# A nanobody against a phage tail terminator-like protein

The target was a phage tail terminator-like protein from Gammaproteobacteria.

Target sequence: NRLTQHMFDFDQAQSDIDVRYTNTNHKINTDRPWLKFTINMGQQQVSSIASNPLIRQDGMIDIQIFVGTNTDTLEGYTIADLLIDHFVYAGVEDVVINPPTITSTPRENYYQINVKFPFTYL

Starting nanobody, numbered sequentially along the chain: QVQLQESGGGLVQAGGSLRLSCAVSGISVSDASMYWYRQAPGKQRELVAIIMRVGGPAYADSAKGRFTISRDNTKNTVYLQMDNLKPEDTAVYYCNALFNGHRYWGQGTQVTVSS

Co-folded model of the target and the binder:
Amino acid sequence: NRLTQHMFDFDQAQSDIDVRYTNTNHKINTDRPWLKFTINMGQQQVSSIASNPLIRQDGMIDIQIFVGTNTDTLEGYTIADLLIDHFVYAGVEDVVINPPTITSTPRENYYQINVKFPFTYL
Amino acid sequence: QVQLQESGGGLVQAGGSLRLSCAVSGISVSDASMYWYRQAPGKQRELVAIIMRVGGPAYADSAKGRFTISRDNTKNTVYLQMDNLKPEDTAVYYCNALFNGHRYWGQGTQVTVSS
Repeated sequence: NRLTQHMFDFDQAQSDIDVRYTNTNHKINTDRPWLKFTINMGQQQVSSIASNPLIRQDGMIDIQIFVGTNTDTLEGYTIADLLIDHFVYAGVEDVVINPPTITSTPRENYYQINVKFPFTYL
Repeated sequence: QVQLQESGGGLVQAGGSLRLSCAVSGISVSDASMYWYRQAPGKQRELVAIIMRVGGPAYADSAKGRFTISRDNTKNTVYLQMDNLKPEDTAVYYCNALFNGHRYWGQGTQVTVSS
């Protein structure tokens, strides 16, 4: 929820980039770069042995960046860098977001860059 | 207090090579994403190469296979090695850093490639 709101803030700040959220039927203009935003939650863990233990939740923010074959692929990496700045360095209250892994996959009609941020709710 | 200073530009014959340097002060290059842009007369500034804080370098299609971005953390310097230069590479080249939500620009260095 908090991470999704943080992604909405990015989306609003970057008006020339379309974002597709999980469980939406939003149509995307594939003639320009667009993003798919997914949050995958991990197991809950107890972070304290005190009489009032803290519950800690790990997970992964999975952002896929899609760039058409008619667009310079460097545009996708620029978007990845803006995401890193927004999630890791600007930060999110009560969430530790670690630097991501970045992978890329050429496809028949587009180039896909995957940006995966590990995170921990505090 | 973040400052970027480009150097290494000049006049070169087509097919030749140049190495641009960007000396950085006020931040560590390992803590920033570093970019090279260029701007030819009468054209919009365009991104040529990026080396991110995490992950390897990436290049514009026009630069792939000819240009190499790198950094030297001990000298706090970013480089752009440009090989097989073409007249269309003629431009002012700018170094740029993205750090803590802010972009910092150098003053640029002129590269001129004669035919």

Every structure and binding outcome described here was computed rather than measured.

## CDR1, CDR2 and the target's Asp81

The first candidate combined Ile50→Val and Ala58→Asn in CDR2, and was predicted to grip the target about as tightly as the starting nanobody. Ile50 had rested against target Leu74 and Asp81, whereas the shorter valine only grazed Leu74. Asn58 lay against target Tyr77, as the alanine had. The pair appeared tolerable but offered no advantage, so the starting design remained the current lead.

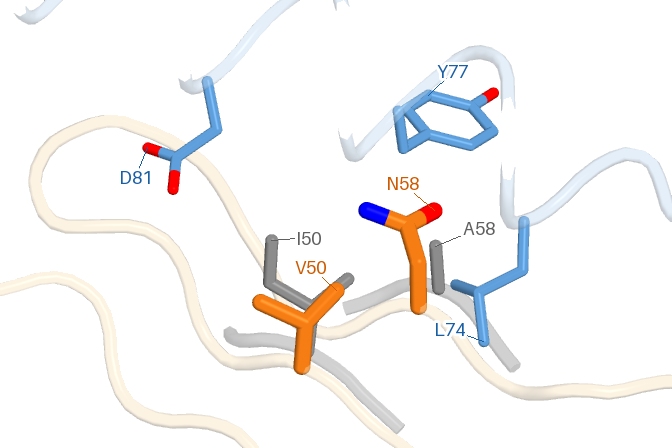
Ile50→Val and Ala58→Asn near target Leu74, Tyr77 and Asp81, with old side chains in gray, new ones in orange and target residues in blue. Each close-up shows one of several predicted models, with close polar atoms joined by dashes; some don't hold up in repeat predictions, and the text doesn't count them.

Ser33→Lys, in CDR1, brought a large loss in predicted affinity. The serine had formed a hydrogen bond with Asp81, on a target helix, and with lysine no reliable binding arrangement emerged. A positive charge might seem a natural partner for aspartate, but the long side chain probably could not fit where a small hydroxyl had served.

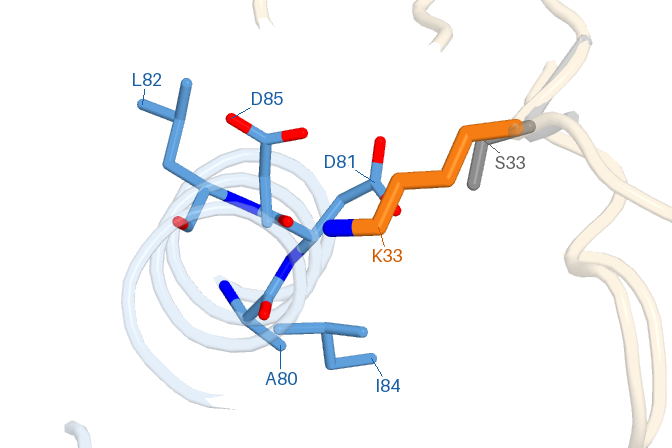
Ser33→Lys beside target Asp81, Ile84 and Asp85.

The affinity of the next candidate, Tyr35→Gly with Gly101→Asn, was estimated to be far below that of the current lead. Tyr35 had both leaned on target Asp81 and hydrogen-bonded to it, while Gly101 in CDR3 had made a backbone hydrogen bond with target Asp85. The altered complex could not be modelled with confidence. Removing the tyrosine side chain was a plausible cause, although the two substitutions were not separated.

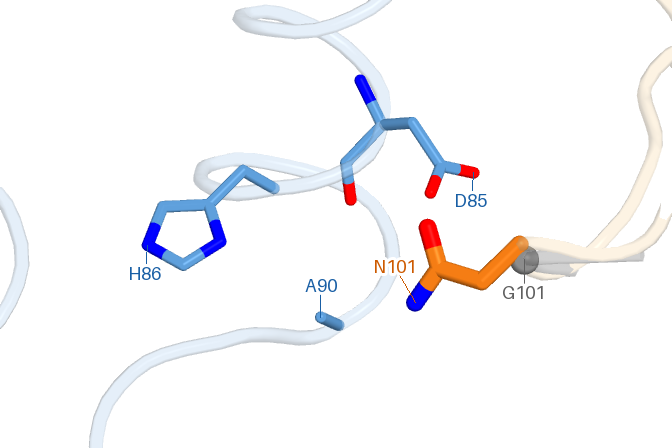
Gly101→Asn near target Asp85, His86 and Ala90.

In this binder, Ser33→Asp sharply reduced predicted binding and left the position of the nanobody uncertain. It put a carboxylate in place of the hydroxyl that had bonded to target Asp81, inviting repulsion. Since both charges had now fared badly, the site seemed to need a small, neutral hydrogen-bond donor.

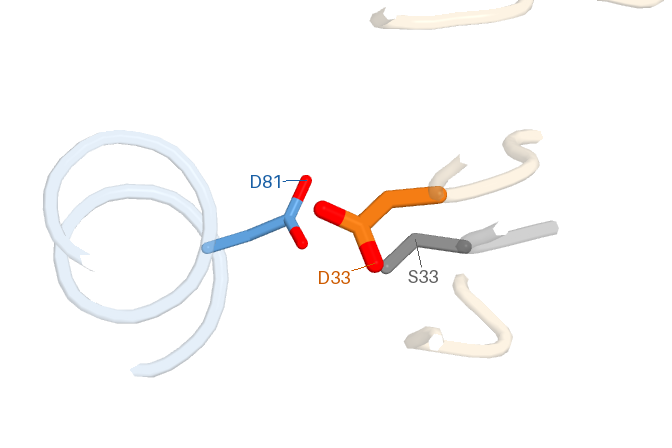
Ser33→Asp beside target Asp81.

## The loops facing target Ile102, His86 and Leu82

The form carrying Gly55→Leu and Gly101→Asp was predicted to hold the target much more tightly. In CDR2, Gly55 had made no lasting contact, but leucine reached Ile102 on a target strand, which binder Met52 no longer touched. Binder Ile50 also gained contact with target Thr78.

In CDR3, Asp101 kept the backbone hydrogen bond to target Asp85 and settled against target His86, forming a hydrogen bond there too. These additions apparently outweighed the cost of bringing two aspartates close together, though the share of each substitution was unknown. Both were carried forward in what became the current lead.

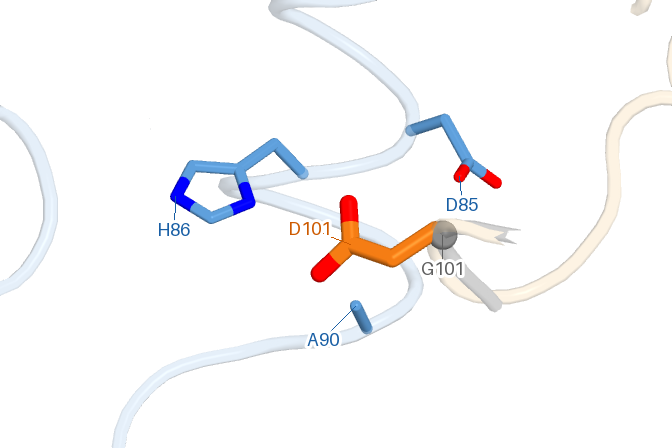
Gly101→Asp with target Asp85, His86 and Ala90.

With Arg103→Tyr in CDR3, the calculations showed a large drop in affinity. The arginine had only brushed target Thr78 and Leu82, yet the tyrosine candidate found no dependable pose. Such slight contacts did not explain the result, although the positive charge may have suited this acidic face of the target.

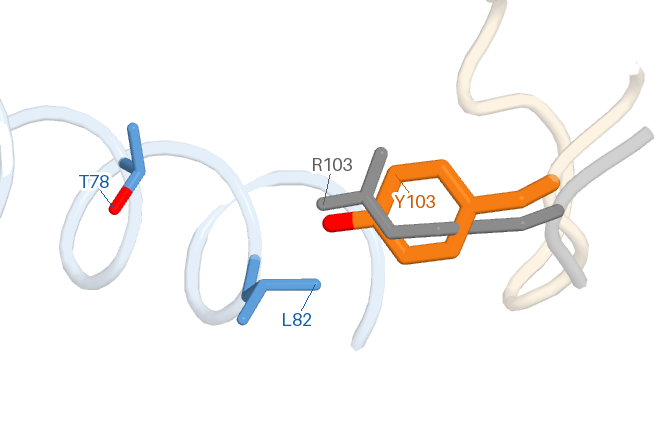
Arg103→Tyr near target Thr78 and Leu82.

For Tyr35→Asn with Leu55→Phe, estimated affinity was much lower than that of the current lead. Phe55 spread beyond target Ile102 onto Pro100 and Thr101, but Asn35 scarcely reached target Asp81 and lost the tyrosine's hydrogen bond. Binder Ile50 shifted from target Leu74 and Thr78 to Asp81, while binder Arg53 and Val54 picked up target Asp85 and Pro99, respectively. The new contacts evidently did not compensate, perhaps because the bond to Asp81 mattered more, but phenylalanine was not tested alone.

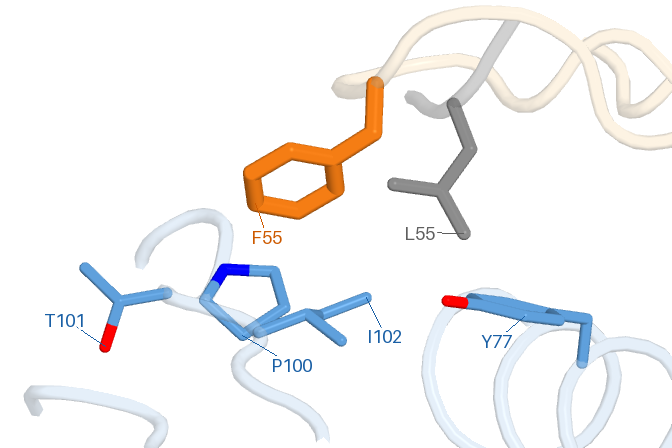
Leu55→Phe beside target Pro100, Thr101 and Ile102.

Ala58→Asp left predicted binding essentially unaltered and was not retained. The aspartate lay against target Leu74, which the alanine in this lead had hardly touched. Elsewhere, binder Arg53 gained packing on target Asp85 and binder Ile50 lost target Thr78. Together with the earlier asparagine, this suggested that position 58 was permissive.

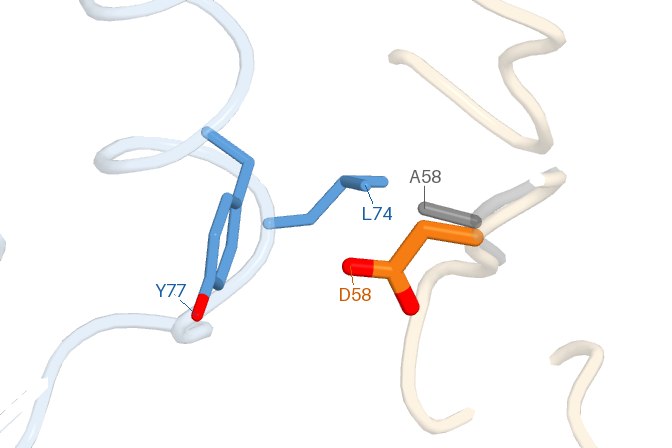
Ala58→Asp near target Leu74 and Tyr77.

The candidate with Leu98→Tyr and Asn100→Asp in CDR3 was expected to grip far less tightly, and gave no trustworthy model of the complex. Leu98 had nestled against target Asp81, Leu82 and Asp85, and Asn100 had made a backbone hydrogen bond with that same Asp85. A bulky ring could have crowded the helix, or the added negative charge could have been repelled by it.

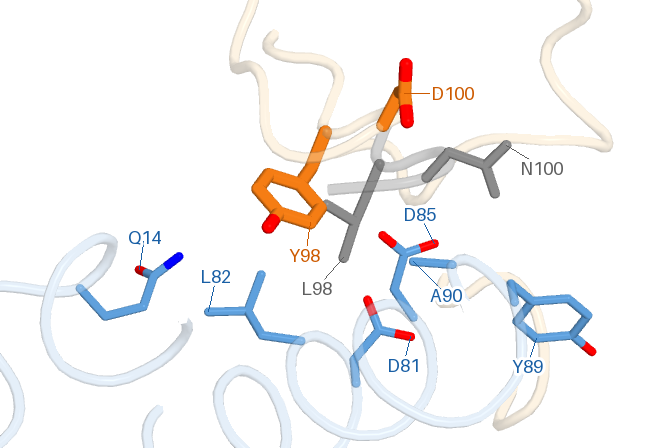
Leu98→Tyr and Asn100→Asp near target Asp81, Leu82, Asp85 and Tyr89.

Leu55→Asn produced a loss in computed affinity. Asparagine still touched target Ile102, and binder Arg53 even gained a salt bridge to target Asp81 and packing on Asp85. Because leucine and asparagine are similar in size, this single substitution suggested that Ile102 was better matched by a nonpolar surface than by an amide.

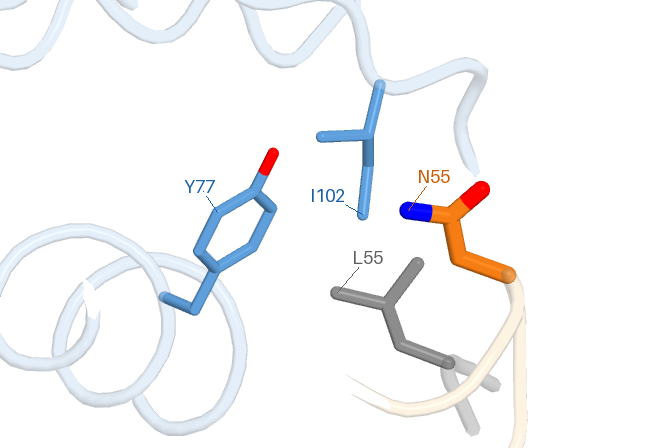
Leu55→Asn near target Tyr77 and Ile102.

## Along the target helix from Asp81 to Ala90

The affinity of the Arg53→Gly, Phe99→Leu candidate was estimated to fall well short of the current lead's. Arg53 in CDR2 had formed a salt bridge with target Asp85 and lain against Tyr89, and glycine preserved neither interaction. Position 99 in CDR3 only skimmed target Asp85 with either side chain. Losing the arginine was therefore the likelier cause, though an effect of Leu99 on loop shape could not be excluded.

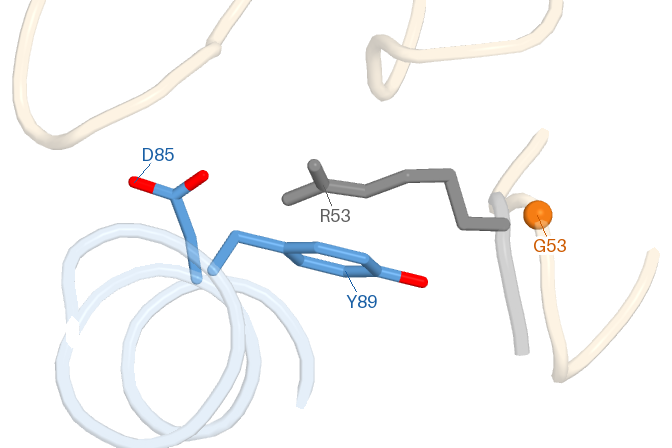
Arg53→Gly beside target Asp85 and Tyr89.

Together, Tyr35→Phe and Leu98→Ala greatly reduced predicted binding, and no convincing pose was found. Phenylalanine lacked the hydroxyl that had bonded to target Asp81, and alanine offered little of the bulk that had covered target Asp81, Leu82 and Asp85. Both substitutions removed something from the same stretch of helix, and either might have accounted for the loss.

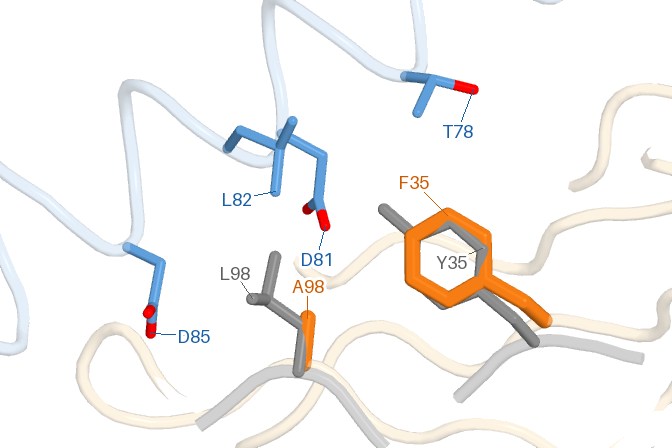
Leu98→Ala and Tyr35→Phe near target Thr78, Asp81, Leu82 and Asp85.

The Asn100→Arg form was predicted to bind more tightly. It kept the backbone hydrogen bond to target Asp85, while the longer side chain extended onto target Tyr89 and Ala90. Binder Arg53 also gained packing on Asp85. Arginine's long hydrocarbon stem probably supplied useful surface contact, and its charge may have helped near the acidic helix. This candidate became the current lead.

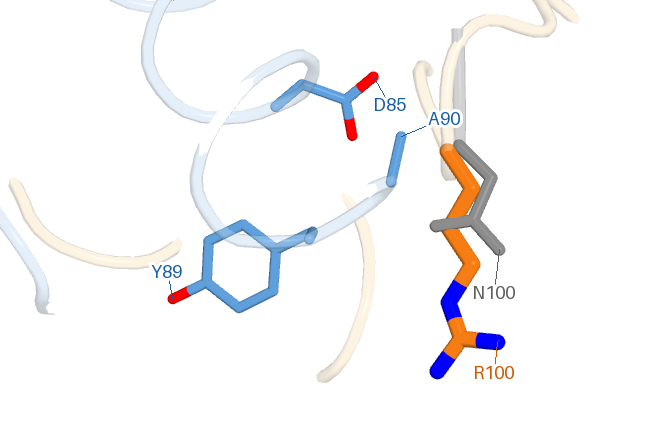
Asn100→Arg with target Asp85, Tyr89 and Ala90.

Ser33→Gly with Tyr35→Phe led to a steep decline in modelled affinity. Both original side chains had hydrogen-bonded to target Asp81, and their replacements made only marginal contact with it. Binder Leu98 lost its contact with Asp81 as well. Binder Ile50 moved against that aspartate, and binder Arg53 formed a salt bridge with it and a hydrogen bond to its backbone. These apparently could not stand in for the two hydroxyls.

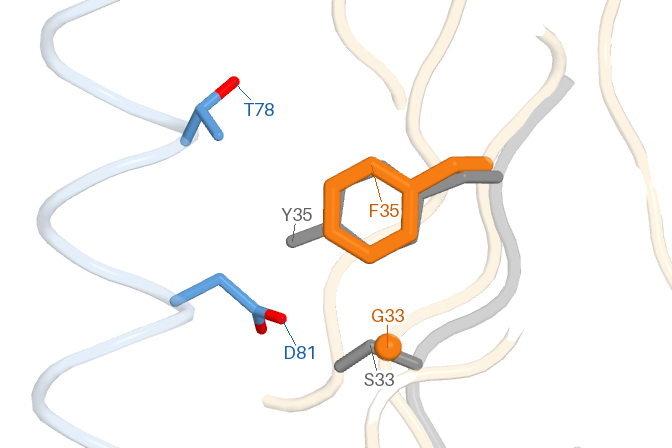
Tyr35→Phe and Ser33→Gly near target Thr78 and Asp81.

## The CDR2 tip and the CDR3 flank

The estimated affinity of the candidate with Val54→Leu and Tyr59→Leu was higher than that of the current lead. Val54 had touched target Ile84 alone, whereas leucine also reached target Pro99 and Pro100, and binder Leu55 now met Ile84 too. Tyr59 had grazed target Asp72, Thr73 and Leu74, and its replacement grazed only Leu74.

The gain came even though binder Arg53 lost its salt bridge and packing with target Asp85, and binder Arg100 lost target Tyr89. Fuller coverage of the nonpolar patch was the likeliest explanation, although Leu54 was not tested separately. Both substitutions passed into the current lead.

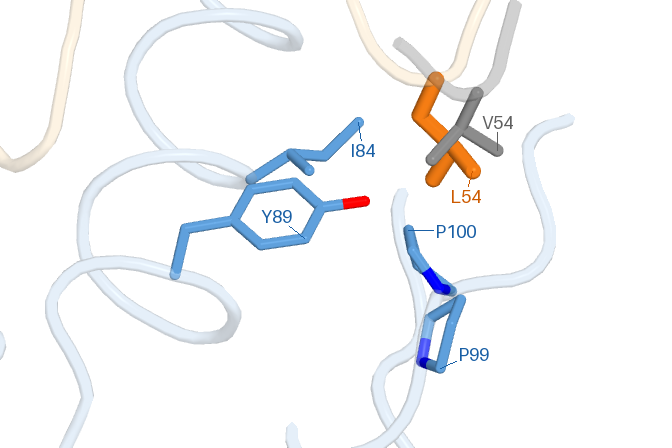
Val54→Leu with target Ile84, Tyr89, Pro99 and Pro100.

Combining Arg53→Trp with Leu54→Lys severely weakened predicted binding. Tryptophan widened the contact at position 53 from target Tyr89 to include Ile84 and Val88, but lysine gave up the leucine's packing and barely reached target Pro99. Binder Ala58 gained contact with target Tyr77. However, the hydrogen bonds from binder Asp61 to target Thr73 and from binder Asp101 to target His86 disappeared, as did the contact of binder Arg100 with target Ala90. A charged group probably suited the nonpolar patch poorly, though the large ring may also have displaced the binder.

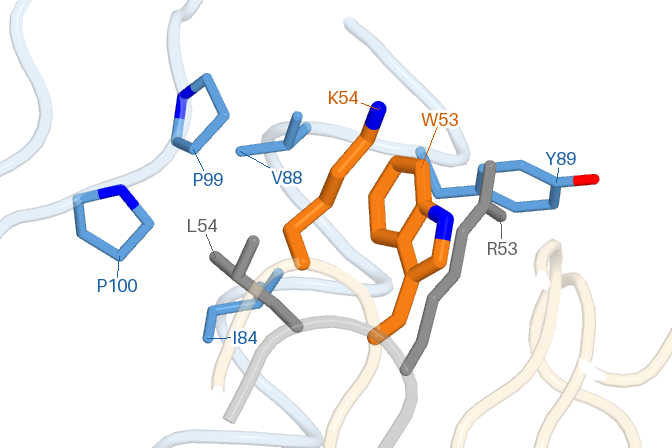
Arg53→Trp and Leu54→Lys near target Ile84, Val88, Tyr89, Pro99 and Pro100.

Arg103→Tyr, now made in the current lead, was predicted to loosen the grip on the target. This time the ring packed against target Leu82, which the arginine had only brushed. Binder Arg100 and Asp101 gained contact with target Tyr89 and Ala90, respectively, while binder Leu98 lost target Asp81. The added packing did not account for the outcome, but a setback in two backgrounds again suggested a role for the arginine's charge.

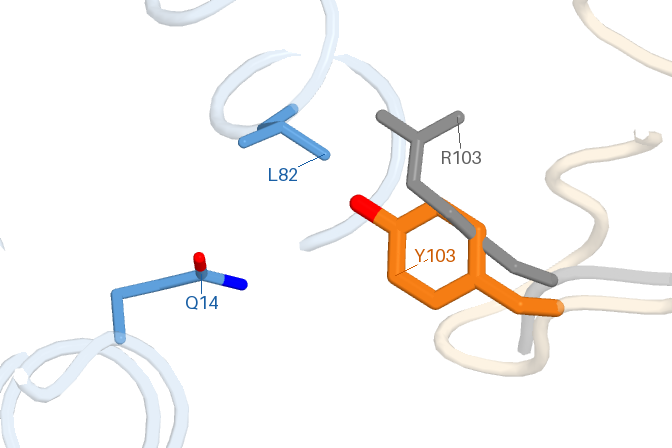
Arg103→Tyr near target Gln14 and Leu82.

## The interface as a whole

The best design carried Val54→Leu, Gly55→Leu, Tyr59→Leu, Asn100→Arg and Gly101→Asp. Its interface was modelled with confidence, and its predicted binding was far stronger than that of the starting nanobody.

Final sequence: QVQLQESGGGLVQAGGSLRLSCAVSGISVSDASMYWYRQAPGKQRELVAIIMRLLGPALADSAKGRFTISRDNTKNTVYLQMDNLKPEDTAVYYCNALFRDHRYWGQGTQVTVSS

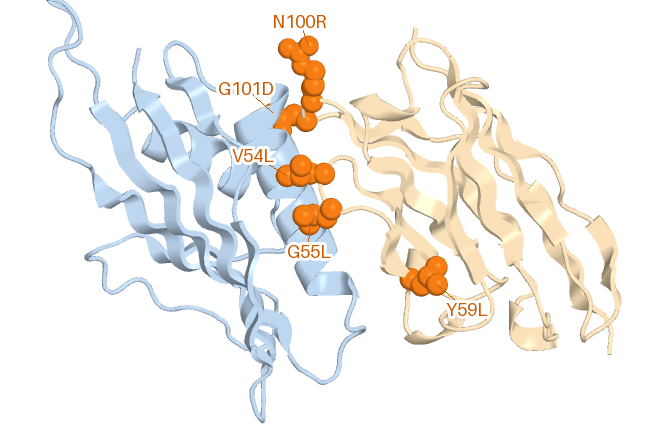
The final complex, with the target in pale blue, the binder in pale orange and side chains that differ from the start as orange spheres.

The predictions favored neutral hydroxyls from binder Ser33 and Tyr35 directed at target Asp81, with binder Leu98 fitted against the same helix. They also favored leucines at binder positions 54 and 55, covering target Ile84, Pro99, Pro100 and Ile102. In CDR3, the preferred arrangement kept backbone hydrogen bonds to target Asp85, with Arg100 reaching target Ala90 and Asp101 bonding to target His86. Binder Leu47 and Ile50 rested on target Leu74, and binder Asp61 bonded to target Asp72 and Thr73, while position 58 accepted small polar side chains.

The calculations argued against either charge at binder position 33, an amide at 55 and tyrosine in place of Arg103. Substitutions of binder Tyr35, Arg53 or Leu98, and lysine at 54, were also disfavored, though these were seen only in pairs. Extra contact was most promising when it matched the target's local chemistry and left the hydrogen bonds to Asp81 intact.